Mutations in a Nanobody Interface on a Cysteine-Rich CPCC Domain-Containing Protein

The target is a cysteine-rich CPCC domain-containing protein from Streptomyces, or possibly one domain of it.

Target sequence: MNKDPEYVCRICGFDFEDVATWECGFPQYVICICCGMESGLEDTDLEKVRNYRAEWVANGALWASPRHQPENWDVLAQMANISAGWR

Starting nanobody sequence: QVQLVESGGGVVQPGRSLRLSCAASGSTVTVIVIGWYRQAPGKQRELVASILVDSDKTNYADSVKGRFTISRDNSKNTMYLQMNSLKPEDTAVYYCYAFAVDESDPDDPEDKLYWGQGTQVTVSS

The predicted pose of the binder on its target:
């Protein structure tokens, strides 16, 4: 069980900075403003993570909360934040 | 591991057509999604069209539906974007992309996104 907090969305690499999405192996039920995944739902294992990511990419990598999308947002740069175990 | 090379861009008048091609080369990947993005000056990249490989499900931006058609020819490792009824707002650099599982290390496969270099499409009178 990974006990370190996770601050980066497993799906899209959005960095919540100081809000943990997973902690001590437990989901914190945080909804990613970028890809829309709620931690604990479809991000519980690598197969589910990859399935959700593929659909998100296929649909245009749209922000669930478009008003939060930064100007000059770069999907490649954000996906580089994803830890190796979740890519 | 995957290289994507676009071609077919150019300058055309409104109402005309262009066909973009994207040739893929490389090894040890399983492609999941292929498609086209575009980026106009001063704007973010936006999806134009995509194919989910397993189901052949296509997706198009609302602004291009009915005018653009994405297709592929697996025997040539080539993807196409047929762009009909072009408008000035279609002016952009067009990028092909592939979302794939890199299986170079079969014990540690990783999702990766690959981009081409881009090809310029300009629609003006």
């Amino acid at each position: 069980m990974n006990k370190d907090p996770e601050y980066v969305c497993r799906i899209c690499g959005f960095d919540f900075e100081d809000v943990a999405t997973w902690e001590c192996g437990f989901p914190q039920y945080v909804i990613c403003i970028c890809c829309g995944m709620e931690s604990g739902l479809e991000d519980t294992d690598l197969e589910k993570v990859r399935n959700y990511r593929a659909e998100w990419v296929a649909n245009g990598a749209l922000w669930a909360s478009p008003r939060h999308q930064p100007e000059n947002w770069d999907v490649l740069a954000q996906m580089a934040n994803i830890s190796a175990g979740w890519r | 591991q995957v290289q994507l090379v676009e071609s077919g861009g150019g300058v055309v008048q409104p109402g005309r057509s262009l066909r973009l091609s994207c040739a893929a080369s490389g090894s040890t990947v399983t492609v999941i999604v292929i498609g086209w993005y575009r980026q106009a000056p001063g704007k973010q990249r936006e999806l134009v069209a995509s194919i989910l490989v397993d189901s052949d499900k296509t997706n198009y931006a609302d602004s291009v539906k009915g005018r653009f058609t994405i297709s592929r020819d697996n025997s040539k490792n080539t993807m196409y974007l047929q762009m009909n009824s072009l408008k000035p707002e279609d002016t952009a650099v067009y990028y092909c992309y592939a979302f794939a599982v890199d299986e170079s290390d079969p014990d540690d496969p990783e999702d990766k996104l690959y981009w081409g270099q881009g090809t310029q499409v300009t629609v003006s009178s």

Every structure and every effect on binding described here was computed, taken from a structure prediction model's view of the interface, and none was measured.

The first mutant carried V to A at position 33, counting residues sequentially along the chain. V33 lies in CDR1 of the binder, where it packed on the target's A58. It is this swap whose consequences for binding are reported here: binding was predicted to worsen. The model settled on no placement firm enough to show new contacts. Alanine is smaller than valine and offers less hydrophobic surface, which probably weakened the packing. The starting design remained the best design so far.

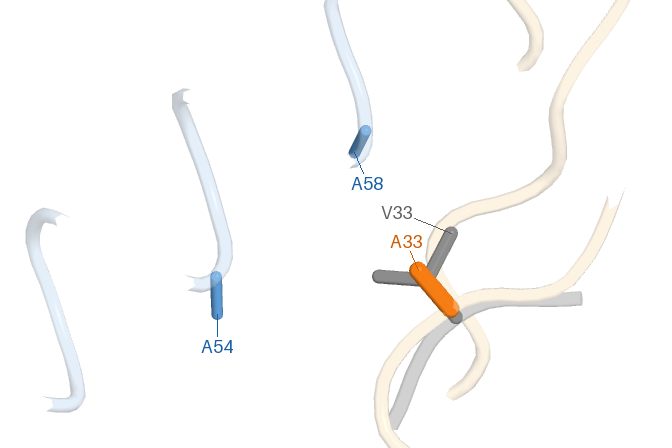
Close-up of V to A at position 33, with the old side chain in gray, the new one in orange and target residues A54 and A58 in blue. Here and below, any dashes link polar atoms that lie close in one sampled model; only those that persist from model to model count as bonds in the text.

The next mutant combined three CDR3 swaps: Y to W at position 97, F to D at position 99 and L to V at position 113. In the binder, Y97 made only slight contact with the target's V57, F99 packed on R53, A54, V57 and M79, and L113 packed on L76. Bearing these substitutions, the binder was predicted to bind the target far less strongly, and no reliable arrangement emerged. A charged aspartate is a poor replacement for an aromatic ring beside V57 and M79, a likely contributor, though the three effects cannot be separated. None of the swaps was kept.

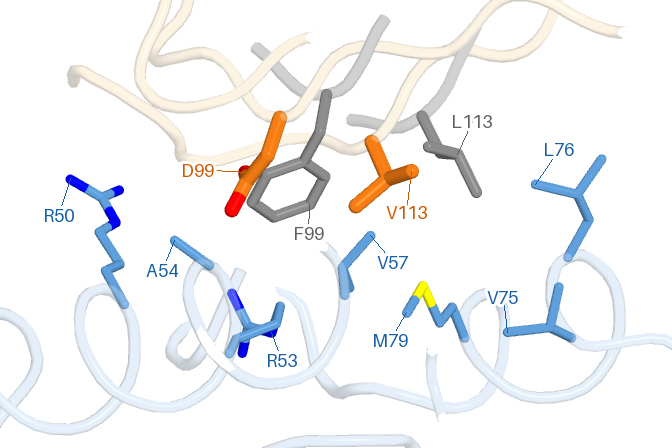
Close-up of F to D at position 99 and L to V at position 113, with target residues R50, R53, A54, V57, V75, L76 and M79.

Another mutant of the starting design joined I to E at position 32 in CDR1 with V to I at position 101 and E to K at position 110, both in CDR3. I32 had touched the target's A54 lightly, V101 had no lasting contact, and E110 packed on R87. Predicted binding by this variant surpassed that of the best design so far, and all three swaps were carried forward. E32 now packed on A54 and I101 on R50, while V33 and L52 gained packing on A54, and L52 also on E55. Hydrogen bonds from Y37 and Q44 were lost. K110 sat near R87, a pairing of like charges that seems unlikely to be the source of the gain; which swap helped is unresolved.

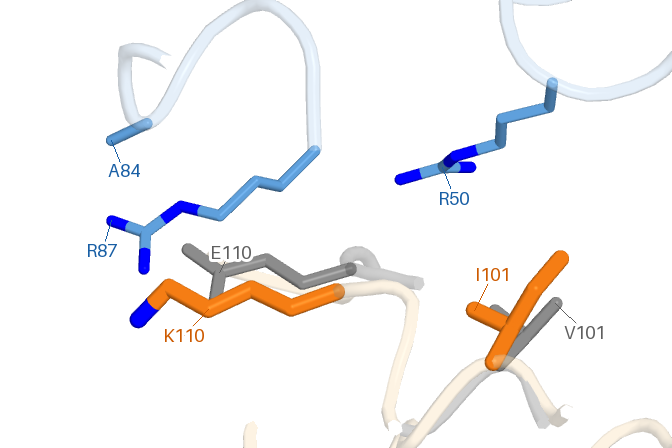
Close-up of E to K at position 110 and V to I at position 101, with target residues R50, A84 and R87.

On that background came K to Y at position 112, also in CDR3. K112 had no steady contact with the target. Annotation for this swap: affinity-enhancing, as a prediction, and Y112 was carried forward. The tyrosine itself only grazed the target's L76. Larger changes appeared elsewhere: the binder's K57 formed a salt bridge with E55, and E103 formed one with R50, while P109 exchanged its backbone hydrogen bond to R50 for packing on R87. These new charge pairs may explain more of the gain than the tyrosine's own slight contact.

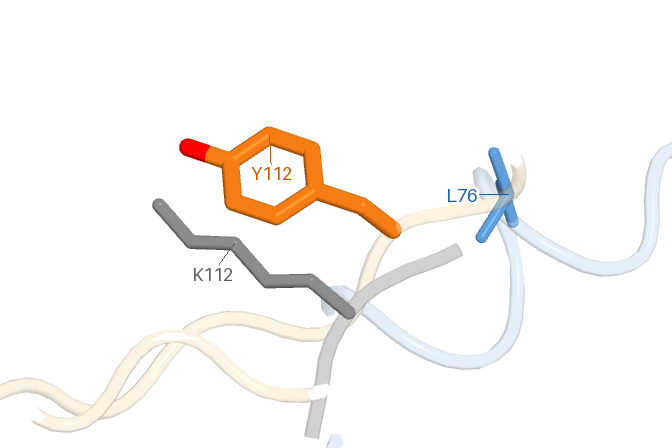
Close-up of K to Y at position 112, with target residue L76.

The following mutant changed S to F at position 50 in CDR2. The side chain of S50 hydrogen-bonded to the backbone of the target's A58 and also packed on that residue. It is this swap whose consequences are reported here: binding was expected to worsen, and serine was retained. F50 packed on V57, V75 and L76, but with the binder in a different pose. Phenylalanine cannot make serine's side-chain hydrogen bond, and its bulk may have been what displaced the binder.

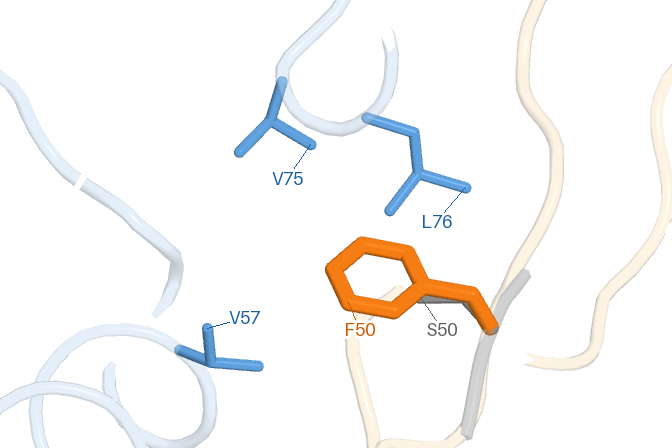
Close-up of S to F at position 50, the old binder laid onto the new pose, with target residues V57, V75 and L76.

The same serine was then exchanged for asparagine, S to N at position 50, again replacing the residue that bonded to the backbone of A58. Bearing this substitution, the binder was predicted to bind the target far less strongly, so S50 stayed. The model offered no dependable position for N50. Asparagine is polar and able to hydrogen-bond, so lost polarity is not the explanation; its greater size is a possible one.

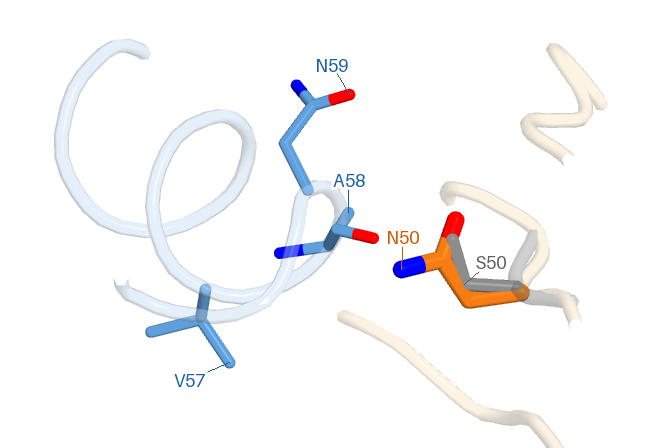
Close-up of S to N at position 50, laid onto the earlier design's pose, with target residues V57, A58 and N59.

A triple mutant followed: L to W at position 52 in CDR2, with Y to S at position 97 and D to W at position 107 in CDR3. L52 packed on the target's A54, E55 and A58; Y97 made slight contact with V57 and A58, and D107 with A84. Modelled binding by this variant trailed far behind that of the best design so far, and nothing was carried forward. No trustworthy contacts could be read. Serine lacks tyrosine's aromatic ring and tryptophan is much bulkier than leucine, so either change could have done harm.

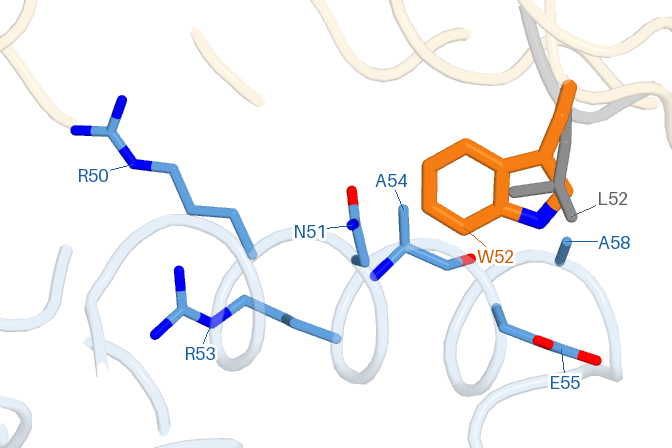
Close-up of L to W at position 52, laid onto the earlier design's pose, with target residues R50, N51, R53, A54, E55 and A58.

Position 97 was next changed by itself, Y to V, removing a tyrosine that lightly touched V57 and A58. Annotation for this swap: strongly affinity-reducing, by prediction, so Y97 was retained. V97 kept no steady contact with the target. The binder's Y37 gained a hydrogen bond to the backbone of V57 and packing on G60, but the E103 salt bridge with R50 and the packing of P109 on R87 disappeared. Losing the aromatic ring probably mattered more than its slight contacts suggest.

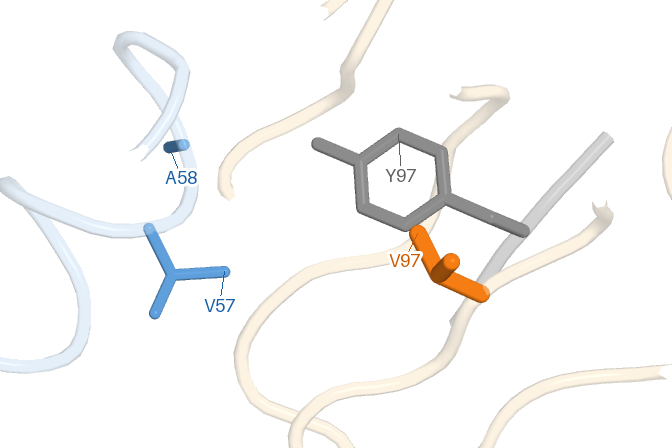
Close-up of Y to V at position 97, with target residues V57 and A58.

The next mutant carried V to I at position 33. In the best design so far, V33 packed on both A54 and A58 of the target. It is this swap whose effect is reported here: predicted binding worsened greatly, and valine was kept. No settled contacts were found for I33. Isoleucine is just as hydrophobic in character but slightly larger, so a shortage of room is a reasonable inference.

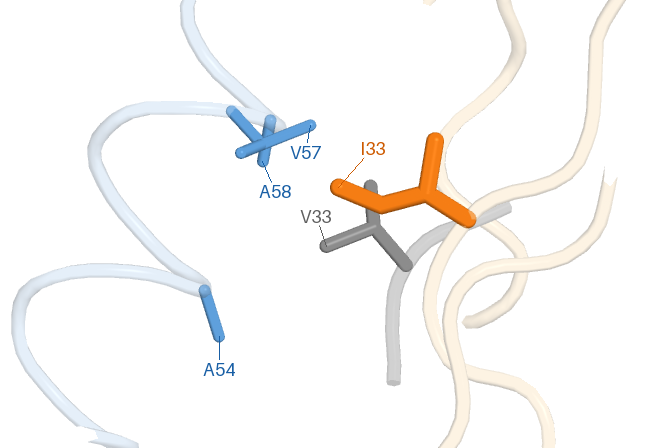
Close-up of V to I at position 33, with target residues A54, V57 and A58.

Then came D to Y at position 111 in CDR3. In the best design so far, D111 lay in light contact with the target's R53, L76, M79 and R87. Bearing this substitution, the binder was predicted to bind the target more strongly, and Y111 was carried forward. The tyrosine hydrogen-bonded to R53 and packed on R53, M79 and R87. Its aromatic ring probably suits this mixed surface of methionine and arginine side chains, while its hydroxyl group retains the capacity for a polar contact.

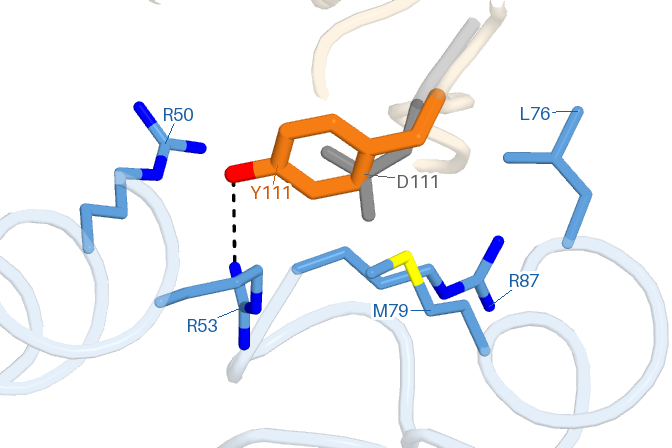
Close-up of D to Y at position 111, with target residues R50, R53, L76, M79 and R87.

With Y111 in place, S to N at position 50 was examined again. S50 still hydrogen-bonded through its side chain to the backbone of A58 and packed there. Predicted binding by this variant trailed that of the best design so far, and serine stayed. N50 preserved both contacts; the only listed loss was the packing of the binder's L47 on the target's N59. The contacts therefore explain little, although asparagine's extra size may again be a burden.

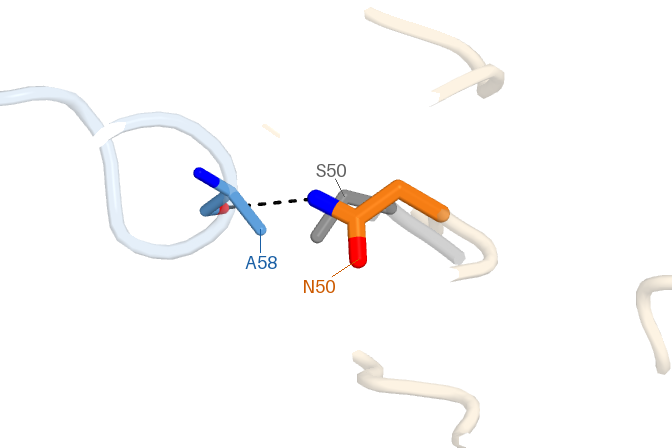
Close-up of S to N at position 50, with target residue A58.

At position 112, Y to W replaced a tyrosine whose contact with L76 was slight. Annotation for this swap: affinity-neutral, as computed, and Y112 was kept. W112 touched L76 just as lightly. Both side chains are large and aromatic, which may be why one served about as well as the other.

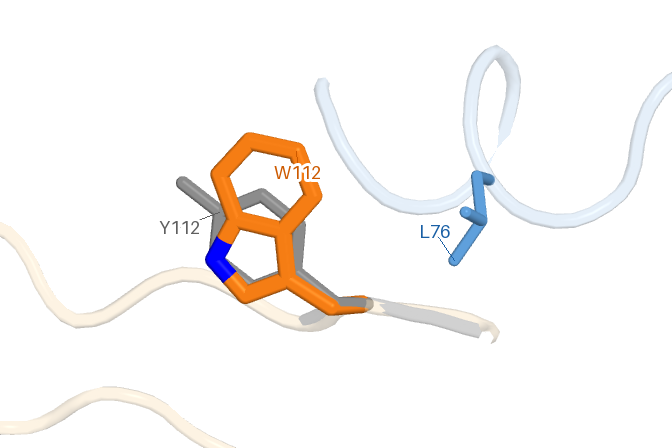
Close-up of Y to W at position 112, with target residue L76.

Another CDR3 triple mutant joined Y to W at position 97, I to Y at position 101 and Y to K at position 111. Y97 lightly touched V57 and A58, I101 lightly touched R50 and R87, and Y111 made its hydrogen bond to R53 and packed on R53, M79 and R87. It is these swaps whose consequences are reported here: binding was predicted to worsen greatly, and none was kept. W97 packed on V57, and Y101 packed on R50 and hydrogen-bonded to R53, yet K111 held no steady contact. The salt bridges of E103 with R50 and D108 with R87 were also lost. Repulsion between K111 and the target's arginines may have contributed, but the swaps were not tested apart.

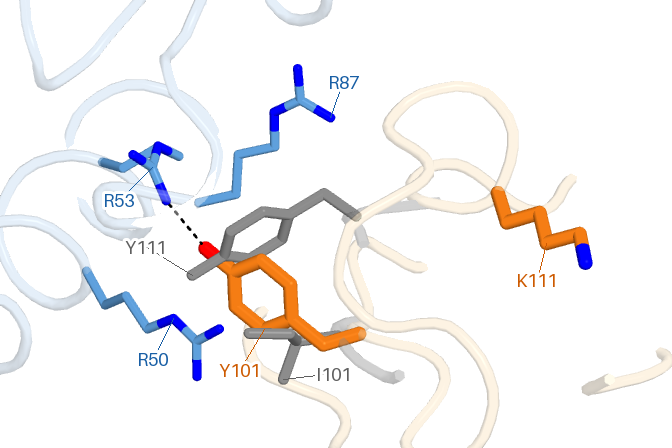
Close-up of Y to K at position 111 and I to Y at position 101, the old binder laid onto the new pose, with target residues R50, R53 and R87.

The next mutant combined E to Q at position 32, V to I at position 33 and Y to H at position 111. E32 touched A54 lightly, V33 packed on A54 and A58, and Y111 engaged R53, M79 and R87. Bearing these substitutions, the binder was predicted to bind the target far less strongly, and the best design so far was unchanged. No new contacts could be assigned with confidence. Since the same change at position 33 had been strongly unfavorable alone, it may account for much of the loss; the other two remain unjudged.

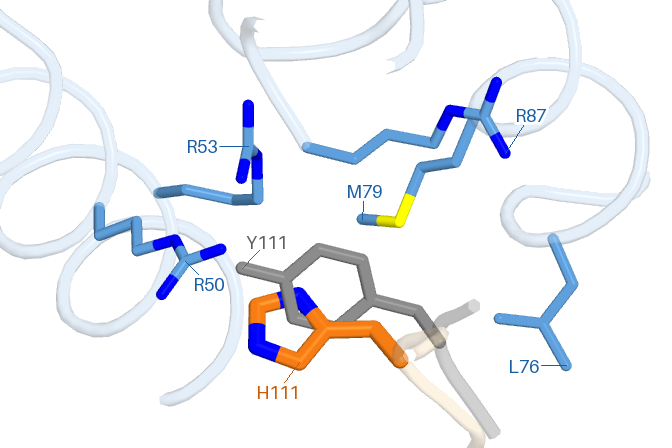
Close-up of Y to H at position 111, laid onto the earlier design's pose, with target residues R50, R53, L76, M79 and R87.

Position 101 was then changed alone, I to E. I101 had made only light contact with the target's R50 and R87. Computed binding by this variant fell far below that of the best design so far, and isoleucine was retained. E101 nevertheless formed a salt bridge with R50, and V33 gained packing on V57. The contacts do not explain the result; one possibility is that the cost of drawing a charged group away from water outweighed the new attraction.

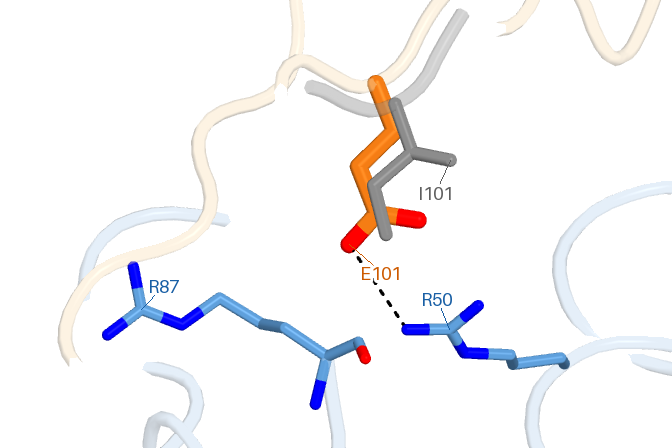
Close-up of I to E at position 101, with target residues R50 and R87.

In CDR2, N to E at position 59 replaced a binder asparagine that lightly touched the target's A58 and its own N59. Annotation for this swap: affinity-neutral, again a prediction, and the binder's asparagine stayed. E59 packed on the target's N59. The original contact was slight, so this position probably contributes little to binding.

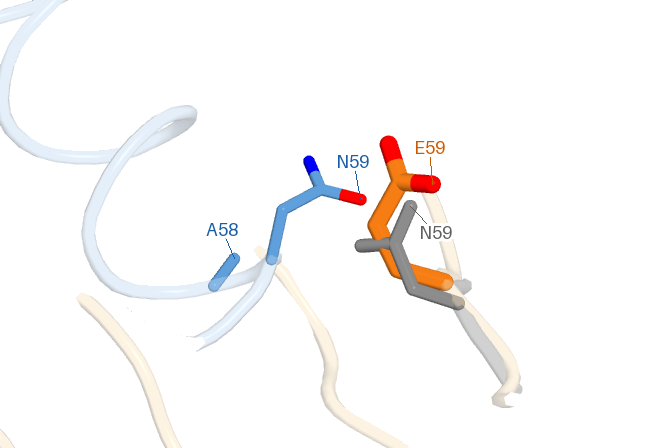
Close-up of N to E at position 59, with target residues A58 and N59.

Also in CDR2, L to Y at position 52 replaced a leucine that packed on A54, E55 and A58. It is this swap whose consequences are reported here: binding was predicted to worsen, and L52 was kept. Y52 hydrogen-bonded to the target's N51 but packed only on A54, and Y111 lost its packing on M79. The new polar contact apparently did not repay the lost packing.

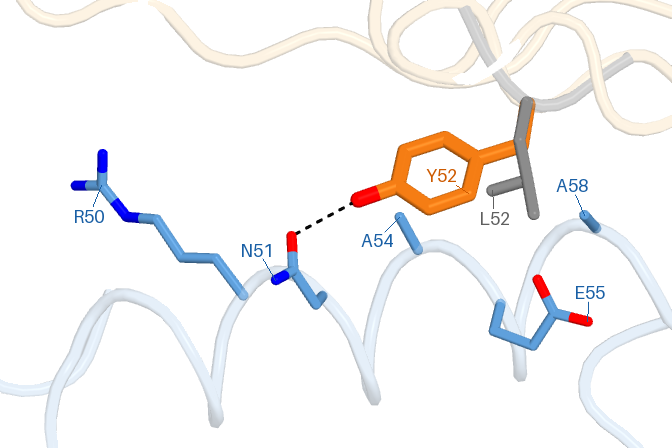
Close-up of L to Y at position 52, with target residues R50, N51, A54, E55 and A58.

A further CDR3 mutant joined Y to W at position 97, F to K at position 99 and K to E at position 110. Y97 lightly touched V57 and A58, F99 packed on R53, V57 and M79, and K110 had no steady contact. Bearing these substitutions, the binder was predicted to bind the target far less strongly, and all three were dropped. No secure pose was obtained. Lysine replaces an aromatic ring with a positive charge near R53, a probable liability, though the shares of the three swaps are unknown.

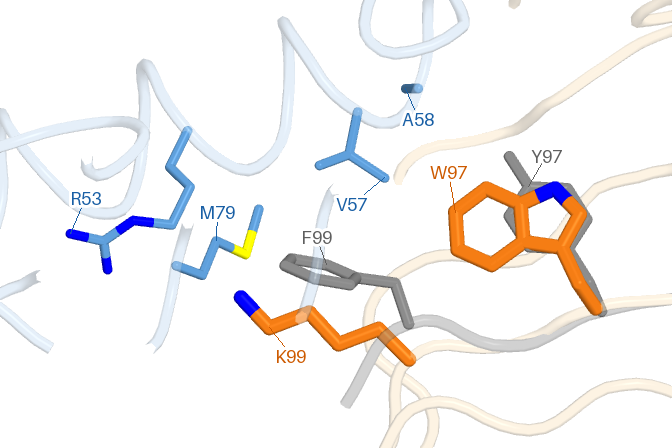
Close-up of F to K at position 99 and Y to W at position 97, laid onto the earlier design's pose, with target residues R53, V57, A58 and M79.

The next mutant carried V to D at position 33, where valine packed on A54 and A58. Predicted binding by this variant trailed far behind that of the best design so far, and V33 remained. D33 could not be placed reliably. A negative charge is poorly matched to the small, nonpolar alanines that valine had covered.

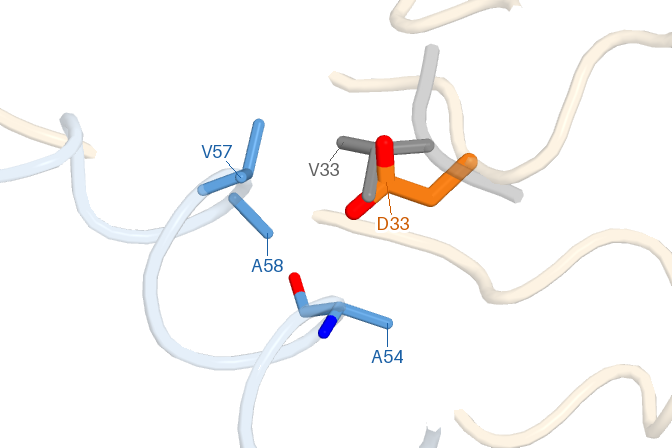
Close-up of V to D at position 33, with target residues A54, V57 and A58.

The overall best design therefore carried E32, I101, K110, Y111 and Y112, and its predicted binding was far better than that of the starting nanobody.

Final nanobody sequence: QVQLVESGGGVVQPGRSLRLSCAASGSTVTVEVIGWYRQAPGKQRELVASILVDSDKTNYADSVKGRFTISRDNSKNTMYLQMNSLKPEDTAVYYCYAFAIDESDPDDPKYYLYWGQGTQVTVSS

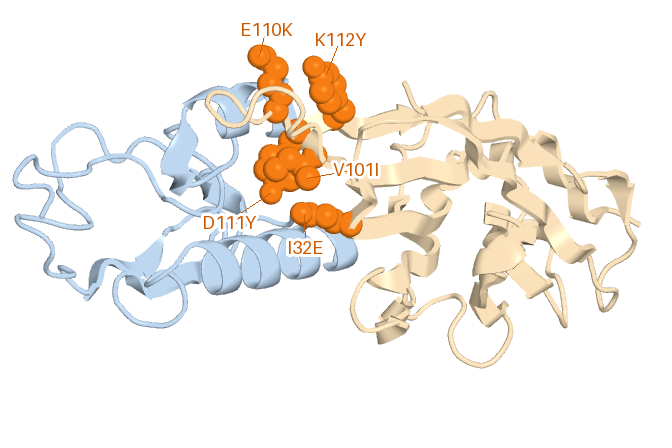
The whole final complex, with the target in pale blue, the binder in pale orange and the side chains that differ from the start as orange spheres.

The predictions favor a binder that covers the target's A54, V57 and A58 with closely fitted nonpolar side chains. Position 33 needs valine: alanine, isoleucine and aspartate were all worse. Leucine at position 52 was better than tyrosine, while tryptophan there was seen only in a failed combination. Position 50 favors small serine, whose side chain bonds to the backbone of A58; phenylalanine was worse, as was asparagine on both occasions.

In CDR3, tyrosine at position 97 was strongly preferred to valine, and tryptophan appeared only in combinations that failed. F99 packs on R53, V57 and M79; charged replacements look unpromising, but were never isolated. Tyrosine at position 111 improved on aspartate by engaging R53, M79 and R87. At position 112, tyrosine improved on lysine and tryptophan did equally well. Isoleucine at position 101 was far better than glutamate, even though glutamate paired with R50.

Charge works best here when it is well placed. The final model pairs the binder's K57 with E55, E103 with R50, and D108 with R87. What to avoid is charge in the nonpolar patch, extra bulk at positions 33 and 50, and probably lysine facing the arginines at positions 99 and 111. That last caution is not a general rule, since K110 arrived within an improved combination. Position 59, by contrast, tolerated a change to glutamate and appears to offer little leverage.